# Mutating a nanobody against the PRC barrel domain of RimM

The target is the PRC barrel domain of ribosome maturation factor RimM from Natranaerobius thermophilus.

Target sequence: EEDEYYFDQITGLSVVTVEDEFLGTVTNIYQTGSNDVYEVSKEQDDKPILIPALYEVVKKIDLDEQIMIVDLPEGL

Starting nanobody, numbered sequentially and not by an antibody scheme: QLQLVESGGGLVQAGGSMRLSCAASGTFSFLSMGWHRQAPGKQRELVAKILLGLIVYDDSVKGRFTISRDNTKNTVYLQMNSLKVEDTAVYYCAANLLSNPGRLYWGQGTQVTVSS

Every structure and outcome here reflects a computed view of the interface, not a laboratory measurement.

1. What happens when the nanobody takes Leu31Tyr in CDR1 and Leu54Met in CDR2, where Leu31 rests on the target's Val16 and Ile67, and Leu54 on its Lys60 and Ile69? Predicted binding is weaker, and the starting design stays. The candidate has no reliable modelled pose. Tyrosine may be too bulky or methionine too flexible, but their effects cannot be separated.

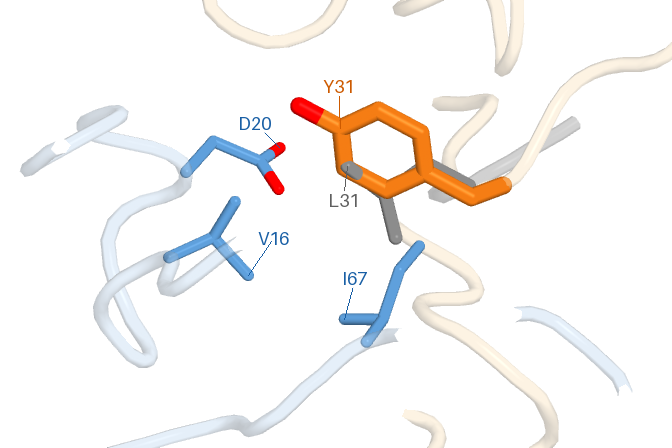
Leu31Tyr, with the old side chain in gray, the new one in orange and target residues Val16, Asp20 and Ile67 in blue. Each close-up shows one of several predicted models, with close polar atoms joined by dashes; only those that persist from model to model count as bonds in the text.

2. Does Leu52Tyr suit a CDR2 position where leucine lies against the target's Ile67 and Ile69 and makes a backbone hydrogen bond to its Lys60? Predicted affinity decreases sharply, and the nanobody cannot be placed with confidence. The two isoleucines form a nonpolar patch on a strand, which probably fits leucine better than a long ring tipped with a hydroxyl.

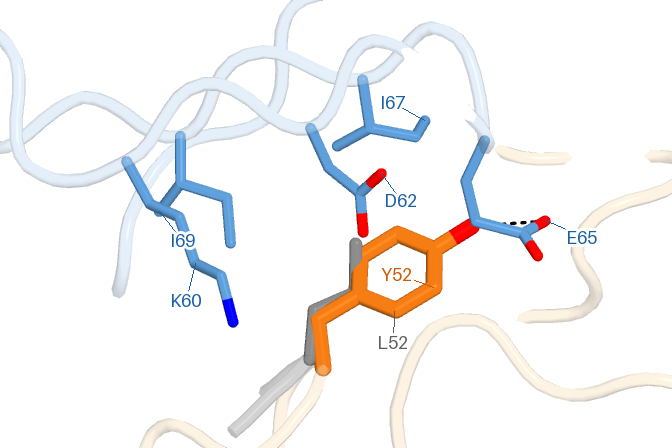
Leu52Tyr beside target residues Lys60, Ile67 and Ile69.

3. In CDR3, Leu104 touches the target's Asp20, so what does Leu104Tyr do? Computed binding is essentially unchanged, and the mutation is not kept. Tyrosine maintains the contact and adds a hydrogen bond to Asp20. That bond may only repay the cost of taking both polar groups away from water.

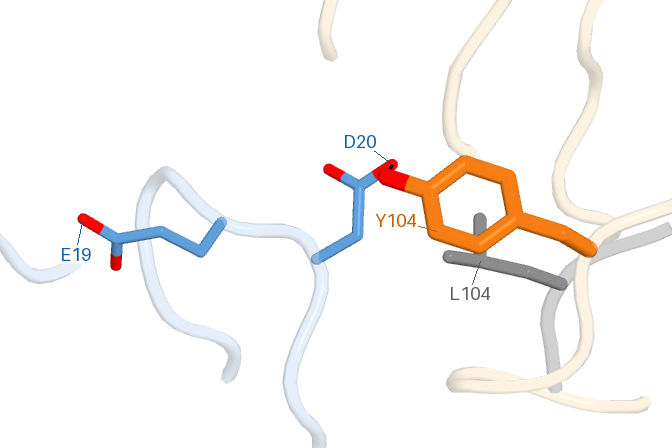
Leu104Tyr with target residues Glu19 and Asp20.

4. How does Leu51Val fare, shortening a CDR2 side chain that sits against the target's Val18 and Ile69? It is predicted to be very damaging, and no dependable pose emerges. Valine is still hydrophobic, but with one carbon fewer it may not reach far enough to fill the space.

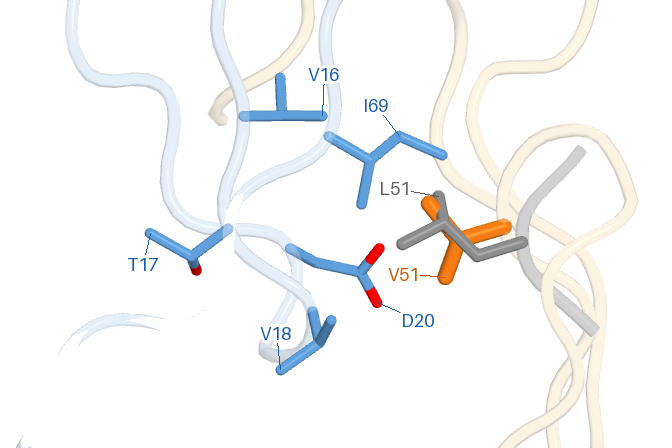
Leu51Val among target residues Val16, Val18, Asp20 and Ile69.

5. Lys49 in CDR2 lies against the target's Asp20, forms a salt bridge with it and hydrogen bonds to the backbone of target Val18, so what follows from Lys49His? Predicted binding is stronger, making this the best design so far. Histidine gives up the salt bridge but keeps the hydrogen bond and the Asp20 contact. It also meets the target's Glu19, as does the nanobody's framework residue Leu46. A compact polar ring may fit this loop more closely than a flexible lysine, outweighing the lost charge pair.

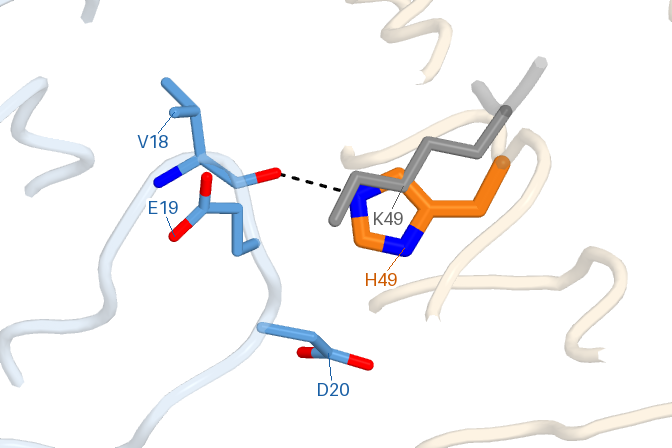
Lys49His next to target residues Val18, Glu19 and Asp20.

6. What comes of pairing Leu31His with Leu52Asp, when Leu31 contacts the target's Val16 and Ile67, and Leu52 contacts its Ile67 and Ile69 and has a backbone hydrogen bond to its Lys60? Computed binding goes down steeply, leaving no trustworthy pose. Burying a charged aspartate against isoleucines is a plausible cause, although the histidine could also contribute.

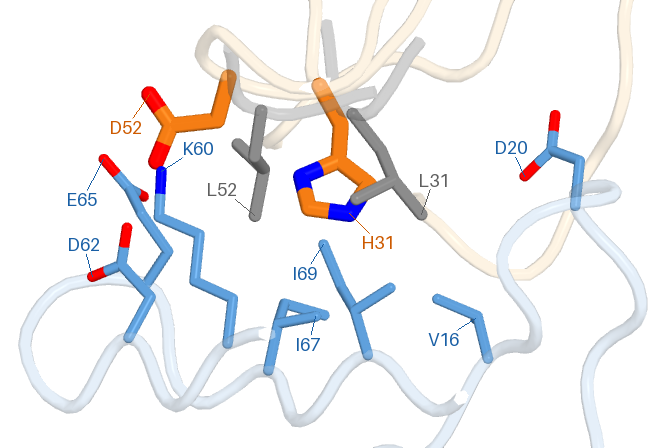
Leu52Asp and Leu31His laid onto the earlier design's pose, near target residues Val16, Lys60, Ile67 and Ile69.

7. With Leu51 touching the target's Val16, Val18 and Ile69 in the best design so far, what is the effect of Leu51Phe? The mutation is predicted to weaken binding greatly, and the arrangement of the complex becomes uncertain. Phenylalanine is as nonpolar as these neighbours, so the likely difficulty is the size and flat shape of its ring.

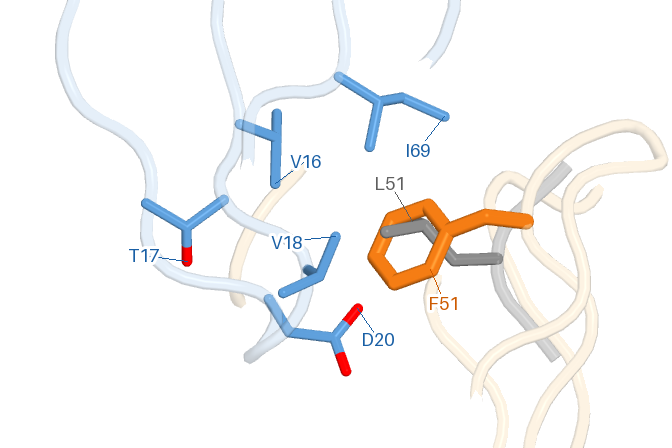
Leu51Phe with target residues Val16, Val18 and Ile69.

8. How does Leu51Trp do in place of the same leucine, against the target's Val16, Val18 and Ile69? Predicted binding is far weaker, again without a reliable pose. Taken with valine and phenylalanine, this suggests a space that has to be filled but cannot hold an aromatic side chain.

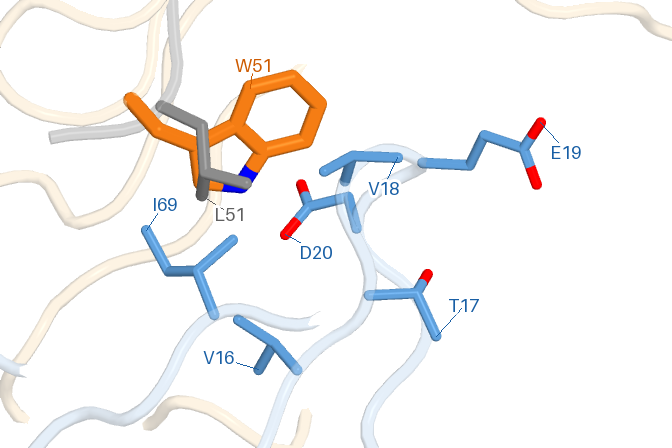
Leu51Trp laid onto the earlier design's pose, among target residues Val16, Val18, Asp20 and Ile69.

9. What does Leu52Thr bring to the position that covers the target's Ile67 and Ile69 and makes a backbone hydrogen bond to its Lys60? Predicted affinity decreases a great deal, and the pose is too uncertain to read contacts from. Threonine is shorter and more polar than leucine, so it probably covers the isoleucines poorly. Since the larger tyrosine also fares badly, both shape and nonpolar character seem to matter.

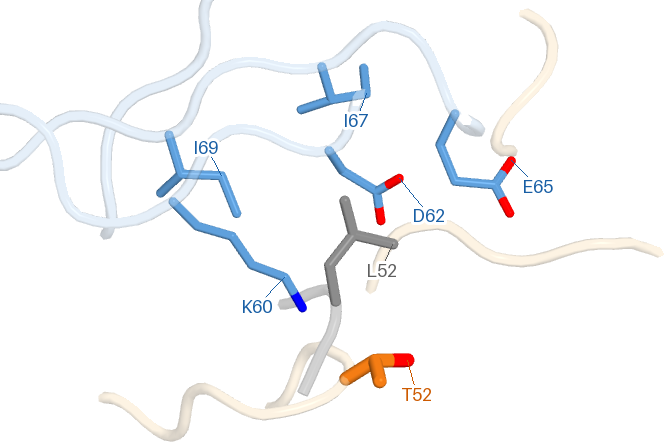
Leu52Thr laid onto the earlier design's pose, beside target residues Lys60, Ile67 and Ile69.

10. Leu54 now leans on the target's Ile69, so does moving its branch point with Leu54Ile matter? The mutation is predicted to be tolerated, with no clear gain, and Leu54 stays. Isoleucine touches the target's Lys60 as well as Ile69. Elsewhere, nanobody Leu52 picks up target Glu65, while nanobody Leu46 loses target Glu19. These small shifts may simply cancel.

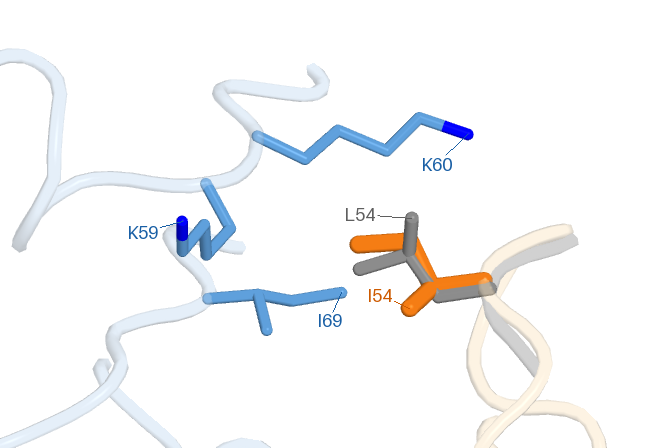
Leu54Ile near target residues Lys59, Lys60 and Ile69.

11. What if Leu51Ile, at the contact with the target's Val16, Val18 and Ile69, comes together with Pro101Val, where CDR3 meets the target's Phe22? Predicted affinity increases, and both mutations join His49 in the best design so far. Ile51 lies against the target's Asp20 and Ile69, while Val101 stays on Phe22. Isoleucine preserves leucine's volume in a different shape, and valine may relax the loop while remaining nonpolar. Either or both could account for the gain.

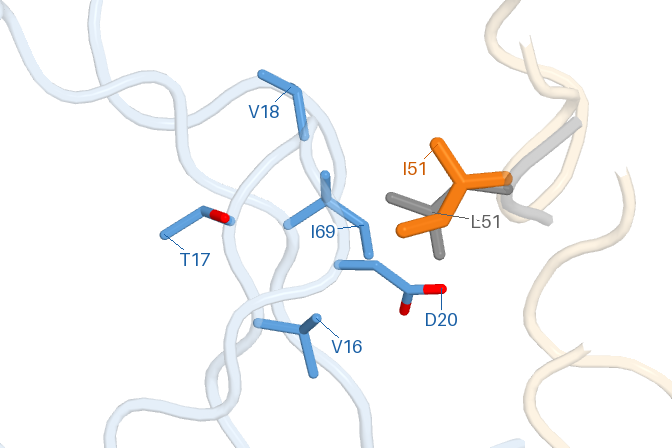
Leu51Ile among target residues Val16, Val18, Asp20 and Ile69.

12. Val56 in CDR2 touches the target's Val18, and Leu98 in CDR3 touches its Glu65 and Ile67, so how do Val56Phe and Leu98Ile do together? Computed binding goes down, and neither is kept. Phe56 reaches the target's Glu19 in addition to Val18, and Ile98 has the same partners as leucine. The contacts alone do not explain the decline.

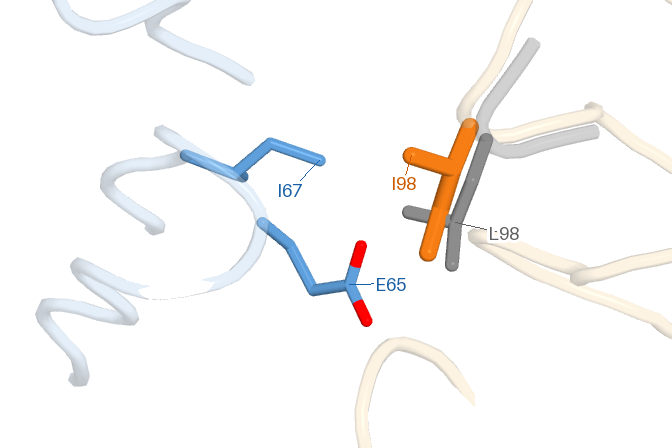
Leu98Ile, one mutation of the pair, with target residues Glu65 and Ile67.

13. What does Leu98Ile do alone, replacing the leucine that lies on the target's Glu65 and Ile67? Predicted binding holds about level, so the best design so far stands. Isoleucine keeps both contacts. This points to Val56Phe as the likely liability in the previous candidate, perhaps because its ring crowds the target's loop.

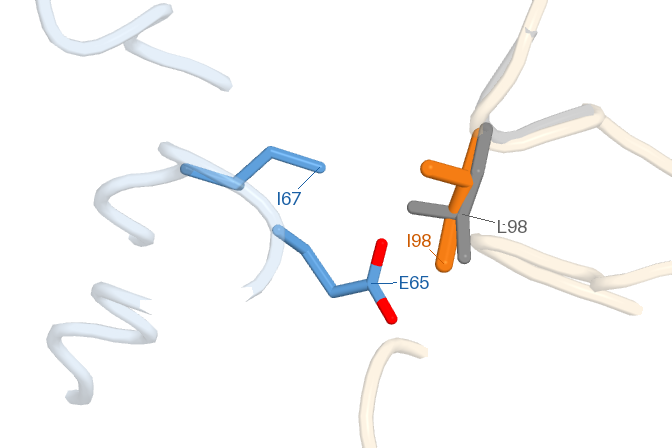
Leu98Ile beside target residues Glu65 and Ile67.

14. Asn96 in CDR3 presses against the target's Asp20 and hydrogen bonds to it, so what results from Asn96Ser? The mutation is predicted to be advantageous and is carried forward. Serine keeps the hydrogen bond without the packing contact. Nanobody Ser32 now settles against Asp20, while nanobody Leu31 loses touch with target Val16. A smaller donor may leave the aspartate more room among its polar partners.

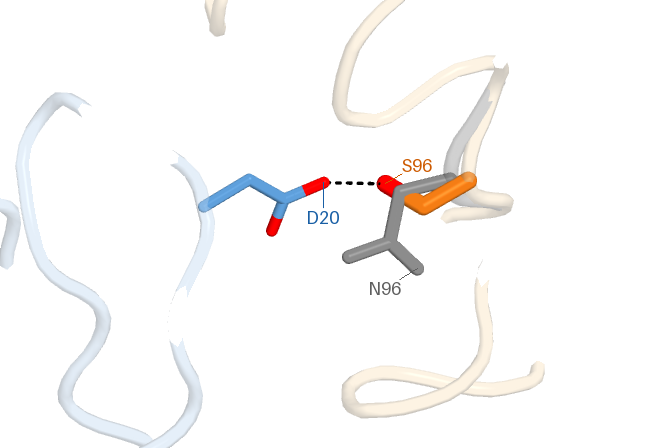
Asn96Ser with target residue Asp20.

15. Gly102 in CDR3 only grazes the target's Phe22, so what happens when Gly102Ile gives it a hydrophobic side chain? Predicted binding is much weaker, and no convincing pose is found. Glycine can adopt backbone angles that isoleucine cannot, so the loop may depend on that freedom, or there may be no room for a side chain.

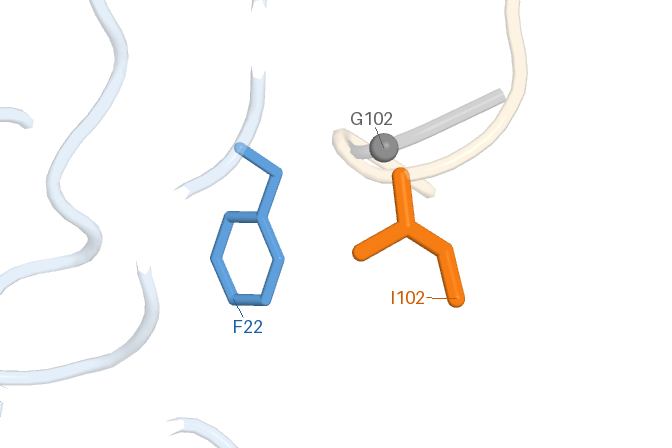
Gly102Ile next to target residue Phe22.

16. With Ser96 in place and Leu98 touching only the target's Glu65, does Leu98Ile behave differently? Predicted affinity hardly moves, and leucine is retained. Isoleucine contacts the target's Ile67 as well as Glu65, but the two isomers appear to serve about equally well here.

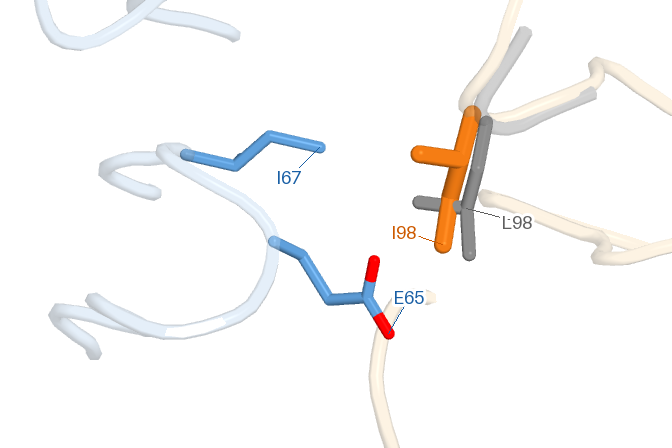
Leu98Ile near target residues Glu65 and Ile67.

17. What is the effect of Ile51Val, which trims a methyl group from the side chain resting on the target's Asp20 and Ile69? Computed binding goes down sharply, so Ile51 stays. Valine only brushes the target's Val18 and Ile69, and the neighbouring nanobody residue Leu52 no longer lies against target Lys60. As with Leu51Val, the side chain seems too short, and the gap may loosen the adjacent part of CDR2.

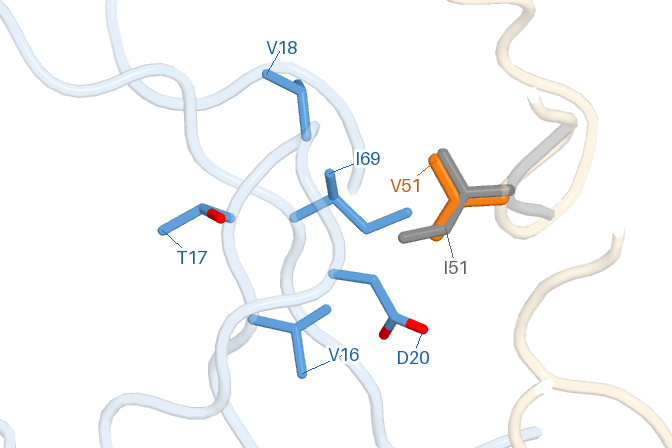
Ile51Val among target residues Val18, Asp20 and Ile69.

The best design overall is candidate 14, which carries Lys49His, Leu51Ile, Asn96Ser and Pro101Val. Its predicted binding is far stronger than that of the starting design, and its interface is modelled with confidence.

Final sequence: QLQLVESGGGLVQAGGSMRLSCAASGTFSFLSMGWHRQAPGKQRELVAHIILGLIVYDDSVKGRFTISRDNTKNTVYLQMNSLKVEDTAVYYCAASLLSNVGRLYWGQGTQVTVSS

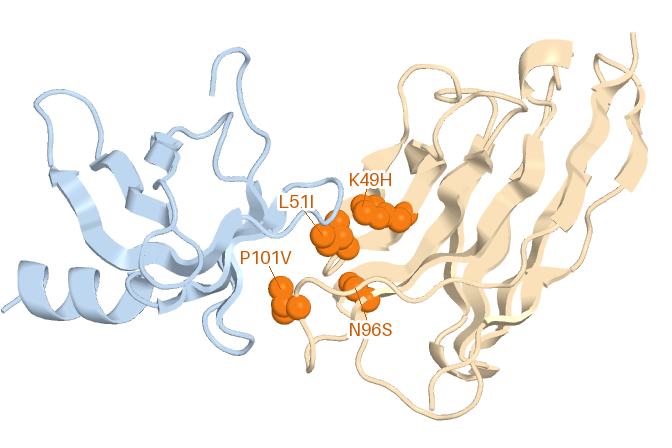
The whole final complex, with the target in pale blue, the nanobody in pale orange and the side chains that differ from the start as orange spheres.

The predictions favor a binder that covers the target's strand residues Ile67 and Ile69 with medium-sized aliphatic side chains. Nanobody position 51 calls for isoleucine or leucine, and position 52 does best with leucine, whose backbone also hydrogen bonds to target Lys60. Around them, nanobody Leu31 meets target Ile67, Leu54 meets target Ile69 and Leu98 meets target Glu65, with isoleucine tolerated at 54 and 98.

Along the target's loop from Val18 to Asp20, the predictions favor compact hydrogen bond donors: nanobody His49 for the Val18 backbone, and nanobody Ser32 and Ser96 for Asp20. Nonpolar residues flank these, with the nanobody's Val56, Leu46 and Val101 on the target's Val18, Glu19 and Phe22 respectively.

The predictions argue against valine or large aromatic rings at nanobody position 51, tyrosine or threonine at 52, and isoleucine in place of Gly102. Aspartate at 52 and phenylalanine at 56 are probably also best avoided, although each appears only alongside another mutation. On this surface, a side chain of suitable size and shape seems to count for more in predicted binding than a salt bridge or an extra contact.